Mutating a nanobody against a PTS EIIB domain

The target is a PTS EIIB type-2 domain-containing protein from Bacillota.

Target sequence: MKEKVTILCCCGAGICTSNYLREEIEDRIKQEGLKNVKVVLCRVNDVDEAINNADLLVTTVEMKSDYPVPMIRALGIMLDDKAAKKALDEIIAEVRKIQQ

Starting nanobody, numbered sequentially along its chain: QWQLVESGGGLVQAGGSLRLSCTASGFTKDIILMGWYRQTAGNEREWVAFILSGDFTVYADSVKGRFTISRDNAKNTVYLQMNSLKPEDTAVYYCAAVQFHRRGLKKYWGQGTPVTVSS

Structure prediction before any mutation:
Amino acid sequence: MKEKVTILCCCGAGICTSNYLREEIEDRIKQEGLKNVKVVLCRVNDVDEAINNADLLVTTVEMKSDYPVPMIRALGIMLDDKAAKKALDEIIAEVRKIQQ
Amino acid sequence: QWQLVESGGGLVQAGGSLRLSCTASGFTKDIILMGWYRQTAGNEREWVAFILSGDFTVYADSVKGRFTISRDNAKNTVYLQMNSLKPEDTAVYYCAAVQFHRRGLKKYWGQGTPVTVSS
């Protein structure tokens, strides 16, 4: 059980897209009243190094599957409201699981 | 005037293959995502596969390993190679494009191309 959760967030579509993804996740975390959650942006090429300080990987792209933390594919946040809600629901469920 | 022009749909037997294509034209801003949705009878549209500006790809679990998305930047065209087709792949396939706008993301849709997979 961890009080603090660090979400490593990466997107293959550039910096503006990564900031959009982070803002949507942060807004949903605030809406849920979750505390002690940090969202950190990362380029795809930097994930192998950055993952050691993360509790959850959120990605819009296909990644190798052997990372030591849960991985959520969140392309839906960038697609439509239904797909975004589904992806955000999955992220929130995983954060709550980690913090319990 | 922007356009998304789809082609390649049709009737195919189970186990067969089809290749869809979608050509984008008339967009004044860069497209950040381009790919495919599909809609089966009685259901909402679901995303299938997307290719991002860095040529990264993402697939829905139901098609991973069977479908391949690719891009020809010179033609501004995205392809969906659909192999090992199953009757449950029967749907209308819509090309979709996503751009950044001031108010967030804006989505654009093609007219759809029907795909029927018979037993």

Nothing here is measured in a lab: every structure and every effect on binding is a computed prediction.

1. Binder F50 rests on target L75 and L79, binder G54 grazes target G12, and binder L105 lies against target Y20 and M78. Which way does binding move with F50L/G54Q/L105W? Sharply downward, in the prediction. The variant has no reliable placement on the target, so contacts cannot show which mutation is responsible. The starting design remains the template, the best design so far, on which each variant is built.

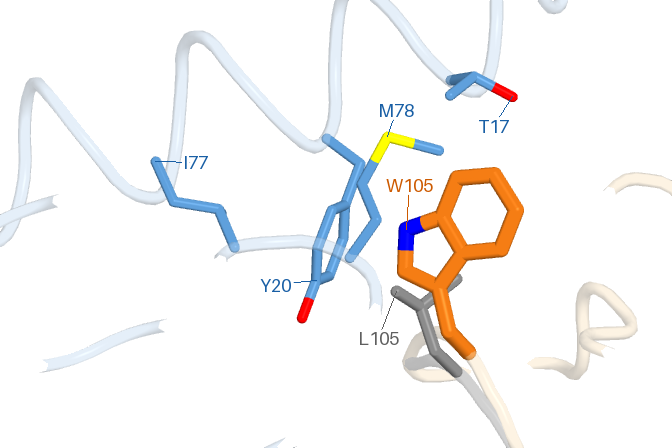
L105W is laid onto the earlier design's pose, with the old side chain gray, the new one orange, and target T17, Y20, I77 and M78 blue. In every panel, a dashed line is a polar contact in that particular model; the text follows the consensus of the predictions, so the two can differ.

2. In the binder's CDR2, V58 touches target L75. Might V58R be expected to bind more poorly? Yes, poorer binding is expected. The arginine forms a salt bridge with target E62 but presses against target R73, and binder E44 loses its salt bridge to target K82. Added bulk and repulsion between the arginines probably outweigh the new attraction.

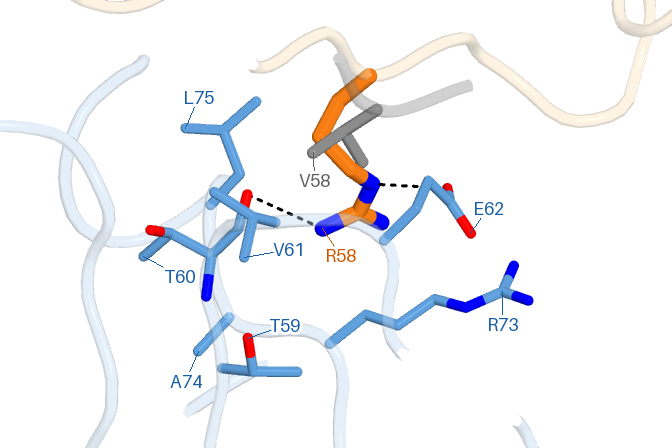
V58R is shown with target T60, E62, R73 and L75.

3. In CDR3, G104 brushes target Y20, while K107 lies against target L79 and hydrogen-bonds to its backbone. If we introduce G104Y/K107R, should the binder improve? No, expect no meaningful change. The tyrosine finds no lasting partner, and the arginine keeps the lysine's contacts while reaching target D80. Although binder T57 loses its backbone bond to target E62, one long, positive side chain seems able to replace another.

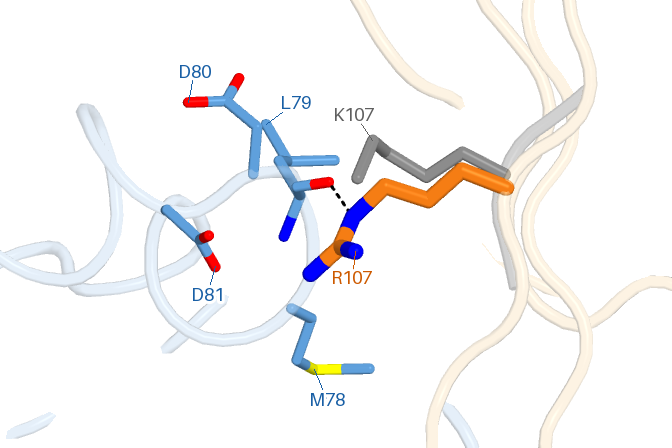
K107R is shown with target M78, L79, D80 and D81.

4. The ring of F56, in CDR2, covers target G12, V44 and V61. Does F56G hurt binding? No, predicted binding is essentially unchanged. Glycine only skims target V61, which suggests that the ring contributes less than its contacts imply.

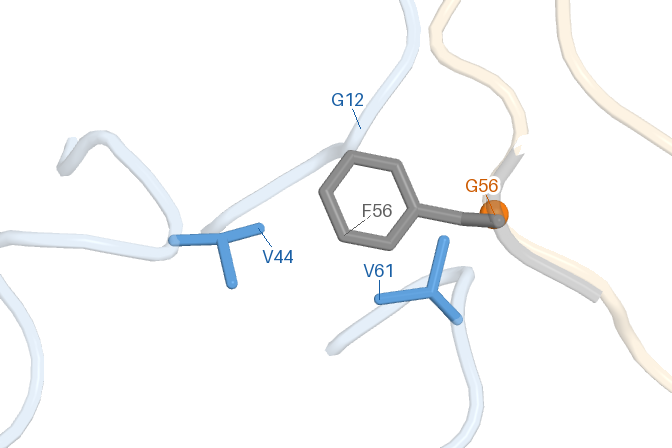
F56G is shown with target G12, V44 and V61.

5. Binder F50 sits on target L75 and L79. The backbones of binder T57 and Y59 hydrogen-bond to target E62, with Y59 also reaching target R73. What does F50L/T57V/Y59K do to affinity? It reduces predicted affinity. The leucine hardly reaches target L79, the valine and lysine make no lasting contact, and binder L33 and Y37 lose their partners too. The interface appears to loosen broadly, though no single mutation can be blamed.

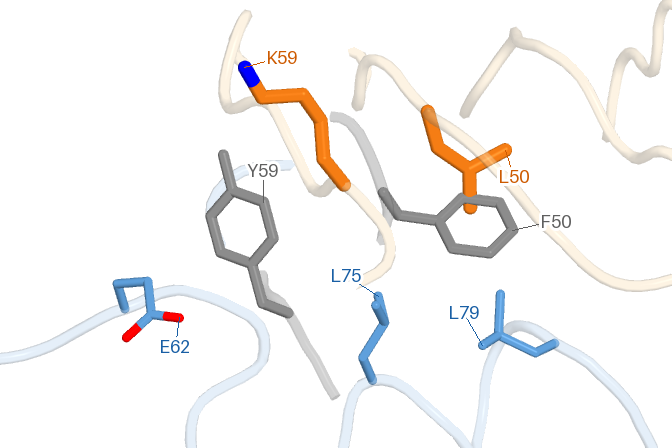
F50L and Y59K are shown with target E62, L75 and L79.

6. Binder V58 leans on target L75. In which direction does V58S move binding? Upward, by prediction. Serine keeps that contact and adds a hydrogen bond to the backbone of target T60, while binder Y59 settles against target E62. A small hydroxyl side chain probably suits this spot because it can satisfy a backbone group without crowding. This variant becomes the template.

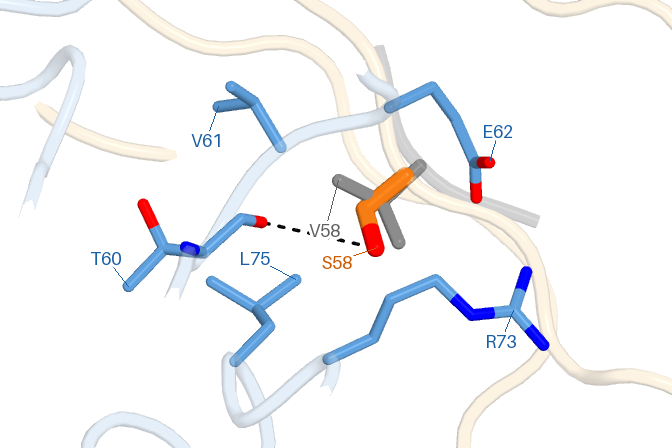
V58S is shown with target T60, V61, E62, R73 and L75.

7. L33 in CDR1 touches target L75 and M78, F50 in CDR2 touches target L75 and L79, and F100 in CDR3 touches target C16 and T17. Might L33G/F50W/F100M bind more poorly? Yes, much poorer binding is expected. Tryptophan and methionine retain the old partners, but glycine holds none, and binder Y37 lets go of target D80. Lost hydrophobic cover at position 33 is a plausible cause, as is the larger ring at 50.

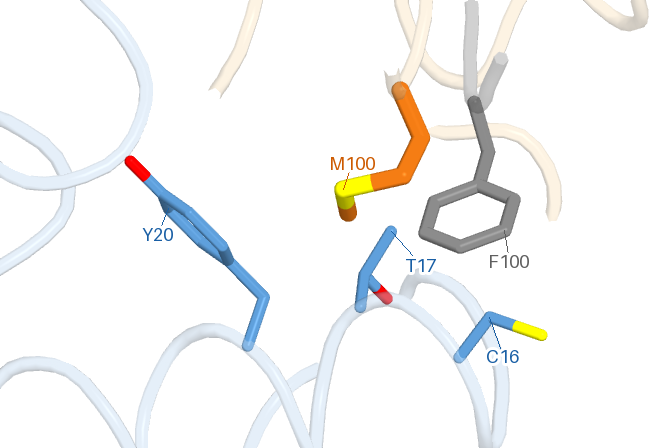
F100M is shown with target C16, T17 and Y20.

8. Within CDR2, L52 meets target G12, A13 and V61, S53 skims the target's G12 to G14 loop, and T57 pairs backbone to backbone with target E62. Should we expect L52G/S53F/T57A to improve the binder? No, expect a steep decline. No dependable bound arrangement emerges. Removing the leucine while putting a large ring next door may spoil the fit to the loop, but there are no contacts to confirm this.

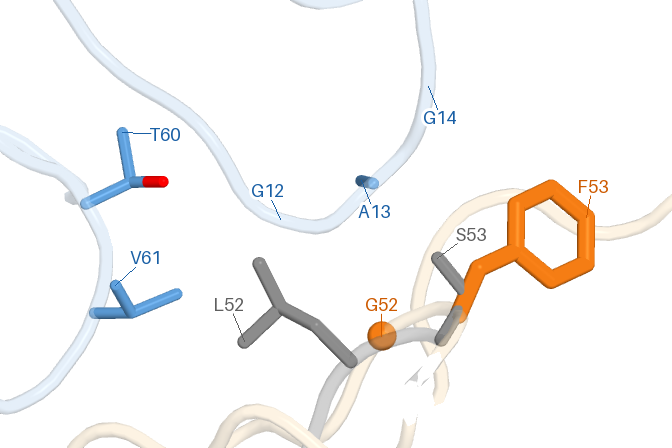
L52G and S53F are shown with target G12, A13, G14, T60 and V61.

9. Binder F56 covers target G12, V44 and V61, and binder Y59 meets target E62 through packing and a backbone hydrogen bond. Does F56H/Y59I hurt binding? No, modelled binding stays about the same. Histidine still touches target V44 and V61, and the isoleucine's backbone bonds to target E62 and R73, although binder S58 loses its bond to target T60. Backbone bonding needs no particular side chain, which may explain the tolerance for isoleucine.

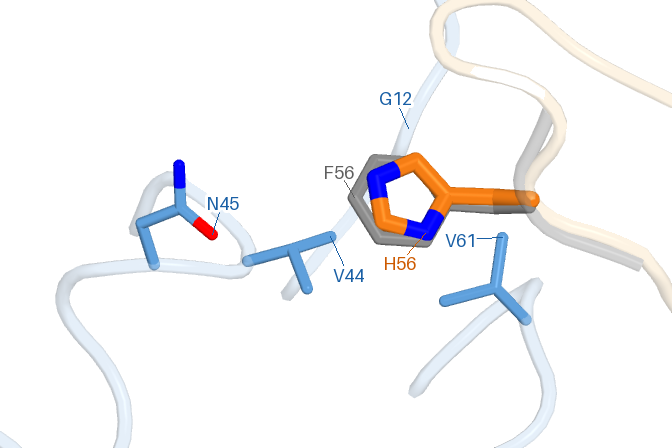
F56H is shown with target G12, V44, N45 and V61.

10. Binder S53 brushes the target's G12 to G14 loop, binder F56 meets target G12, V44 and V61, and binder F100 meets target C16 and T17. What does S53I/F56S/F100S do to affinity? It lowers the computed affinity. Isoleucine reaches target A13, but binder S56 holds only target V61 and binder S100 scarcely meets target C16. Since the ring at 56 is dispensable in variant 4, positions 53 and 100 are the likelier causes.

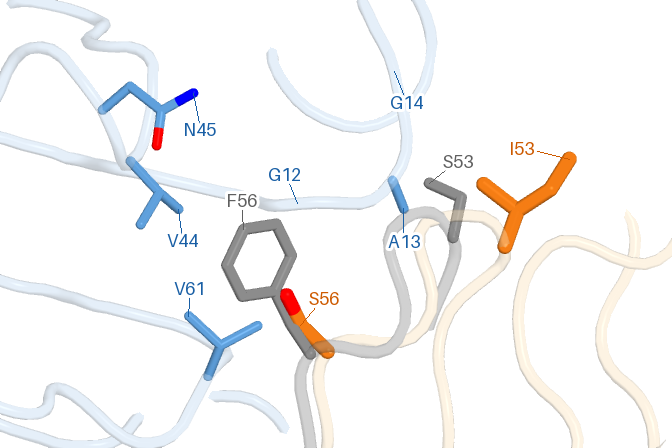
F56S and S53I are shown with target G12, A13, G14, V44 and V61.

11. Binder S53 lies at the edge of that same target loop, near binder F56 on target G12, V44 and V61. Which way does binding move with S53N/F56I? Downward, the prediction says. Asparagine merely grazes target A13, and isoleucine keeps only target V61. Binder F50 and L52 lose some packing, and binder T57 loses its backbone bond. A larger residue at 53 may displace CDR2, although neither mutation is tested alone.

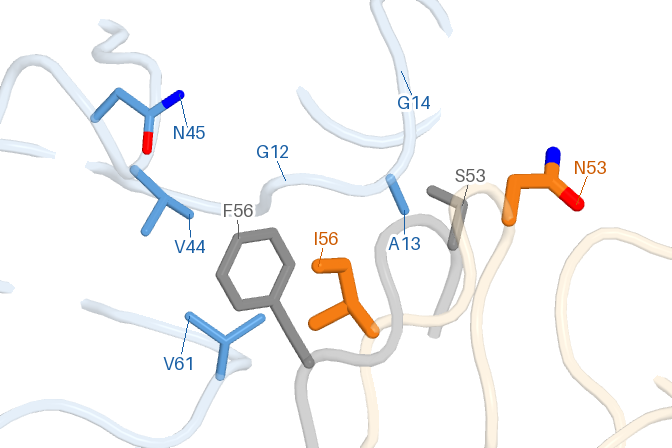
F56I and S53N are shown with target G12, A13, G14, V44 and V61.

12. Binder T57 shares a backbone hydrogen bond with target E62, and binder F100 rests on target C16 and T17. Might T57V/F100L be expected to bind more poorly? No, it is predicted to bind better. Valine preserves the backbone bond, while leucine lies against target C16 and Y20. Leucine may fit this helix better, or valine may favor the extended backbone needed for pairing; their effects cannot be separated. Both mutations join V58S in the template.

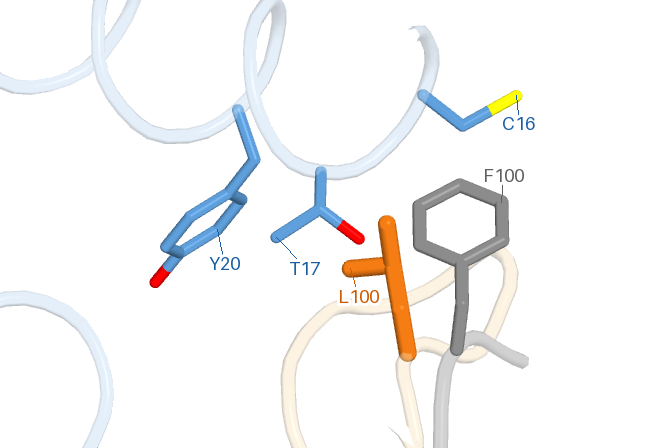
F100L is shown with target C16, T17 and Y20.

13. R103, in CDR3, has no lasting contact with the target. If we introduce R103N, should the binder improve? No, expect little change. Asparagine also stays clear of the target, so the lost charge and length probably matter little here.

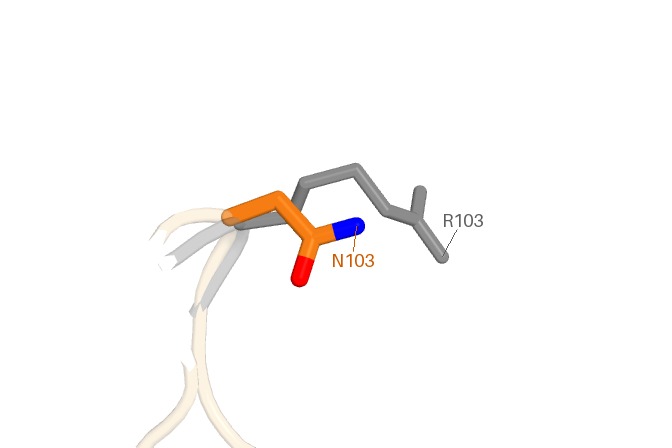
R103N is shown with no target residue near enough to draw.

14. Binder F50 contacts target L75 and L79, binder Y59 bonds through its backbone to target E62 and R73, and binder L105 contacts target Y20 and M78. Does F50L/Y59W/L105M hurt binding? Yes, predicted binding suffers greatly. The new residues keep those partners, but the backbone bond to target E62 goes. Binder L33 leaves target L75 and binder Y37 leaves target D80, which gains a salt bridge with binder K107. The losses at 33 and 37 echo variant 5, casting suspicion on F50L, though both variants also alter position 59.

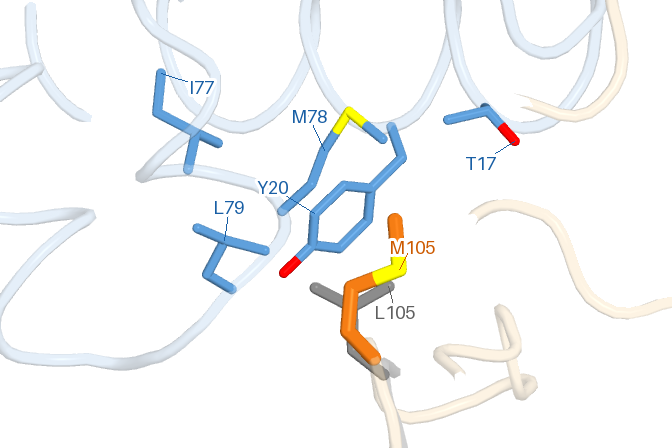
L105M is shown with target T17, Y20, I77, M78 and L79.

15. In the present template, binder L52 touches target G12 and V61. What does L52F do to affinity? It leaves predicted affinity about where it is. The ring keeps those partners and spreads onto target C11, A13, T60, L75 and M78. The contacts do not explain why this broader packing brings no gain, and the template keeps its leucine.

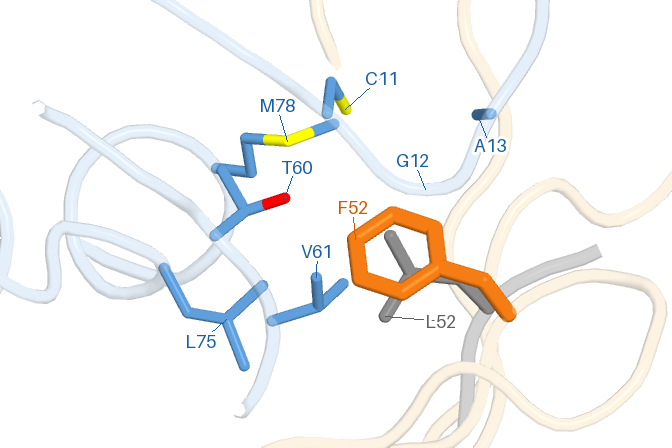
L52F is shown with target C11, G12, A13, T60, V61, L75 and M78.

16. Binder L52 meets target G12 and V61, binder G54 just reaches target G12, and binder F56 covers target G12, V44 and V61. Where does binding go with L52F/G54D/F56L? Upward, as modelled. The new phenylalanine again packs broadly, aspartate touches target G12 and hydrogen-bonds to the backbone of target A13, and leucine holds target V44 and V61. Because L52F alone changes little, the gain seems to need at least one companion. Aspartate is a plausible contributor, since a carboxylate suits a loop's exposed backbone NH groups. All three mutations enter the template.

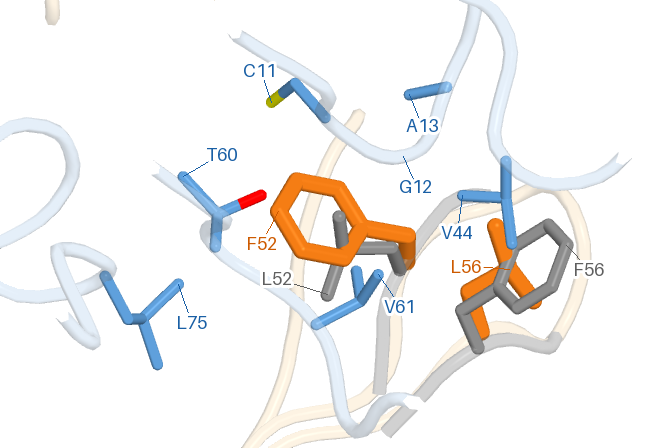
L52F and F56L are shown with target C11, G12, A13, V44, T60, V61 and L75.

17. In CDR3, L100 lies on target C16 and Y20, and L105 on target Y20 and M78. Might L100G/L105H bind more poorly? Yes, weaker binding is expected. Histidine retains the partners of the leucine it replaces, but glycine loses hold of the helix, and contacts gained elsewhere do not compensate. The missing side chain at 100 is a likely cause, though a more polar residue at 105 may add to the cost.

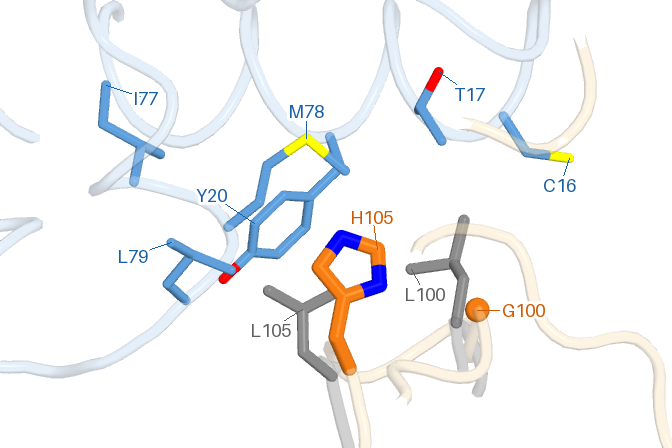
L105H and L100G are shown with target C16, T17, Y20 and M78.

18. Binder F52 spans target C11 to A13, T60, V61 and L75. Binder D54 touches target G12 and bonds to target A13, and binder L105 meets target Y20 and M78. Should F52L/D54Q/L105M improve the binder? No, expect a decline. Leucine reaches only target G12 and V61, glutamine makes no stable contact, and methionine keeps the old partners. A weaker grip on the target loop is the most direct inference.

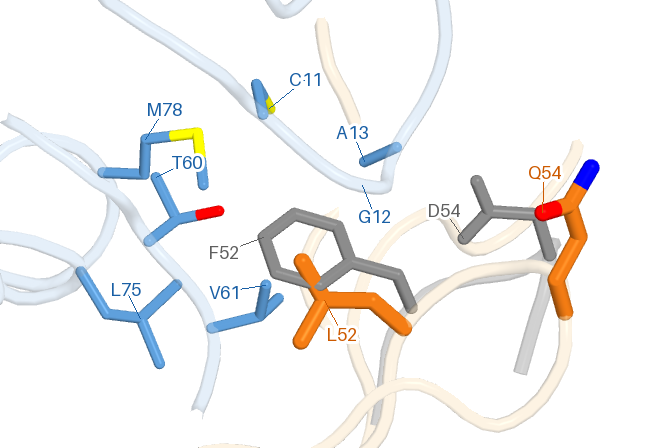
F52L and D54Q are shown with target C11, G12, A13, T60, V61 and L75.

19. Binder S58 hydrogen-bonds to target R73 and the backbone of target T60, and touches target L75. Does S58H hurt binding? Yes, severely, according to the prediction. The variant cannot be placed on the target with any certainty. Considered alongside the arginine, valine and serine results, this suggests a tight site with too little room for a ring.

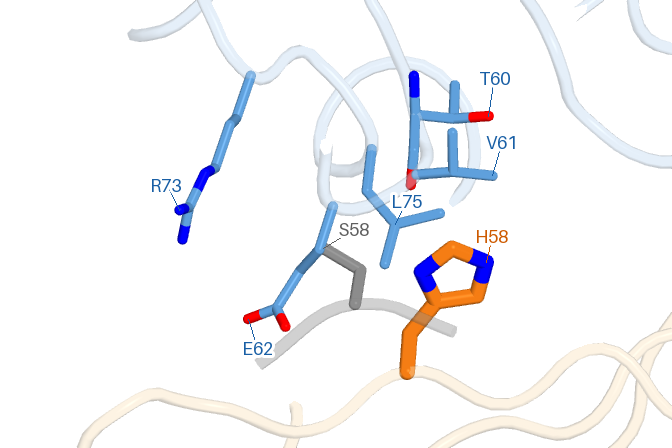
S58H is shown with target T60, V61, E62, R73 and L75.

The best design is variant 16, which carries L52F/G54D/F56L/T57V/V58S/F100L. Its interface is confidently modelled, and it is predicted to bind far better than the starting nanobody.

Final sequence: QWQLVESGGGLVQAGGSLRLSCTASGFTKDIILMGWYRQTAGNEREWVAFIFSDDLVSYADSVKGRFTISRDNAKNTVYLQMNSLKPEDTAVYYCAAVQLHRRGLKKYWGQGTPVTVSS

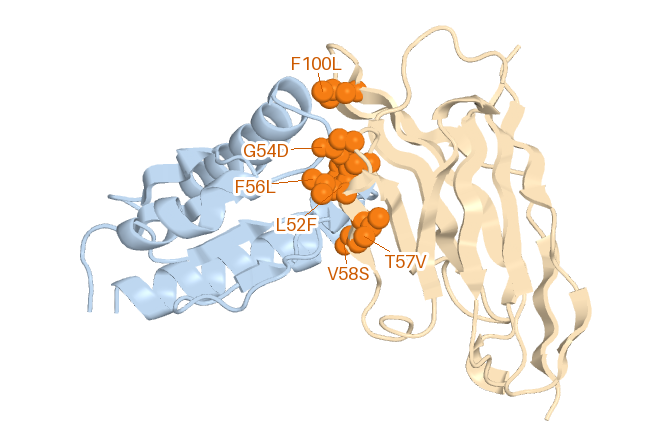
The final complex is shown with the target pale blue, the binder pale orange, and side chains that differ from the start as orange spheres.

Against this target, the predictions favor a closely fitted CDR2. The clearest preference is a small hydrogen-bonding serine at binder position 58, facing target T60 and R73. They also favor binder F52 and D54 against the target's C11 to A13 loop, with L56 alongside, although that benefit appears only in combination. Position 56 tolerates even glycine, while 57 and 59 hold target E62 largely through their backbones.

Around this, the favored design keeps hydrophobic side chains on the target's helices: binder L33, W47 and F50 over the patch formed by target L75 and L79, and binder L100 and L105 over target C16, Y20 and M78. Polar links complete the interface, from binder Y37, E44, K64 and K107 to target D80, K82, E62 and the L79 backbone, respectively.

The predictions argue most directly against bulky or positive side chains at binder position 58. With less certainty, because these mutations come in groups, they also discourage replacing F50 or L105, enlarging S53, and stripping the hydrophobic side chain from position 33, 52 or 100.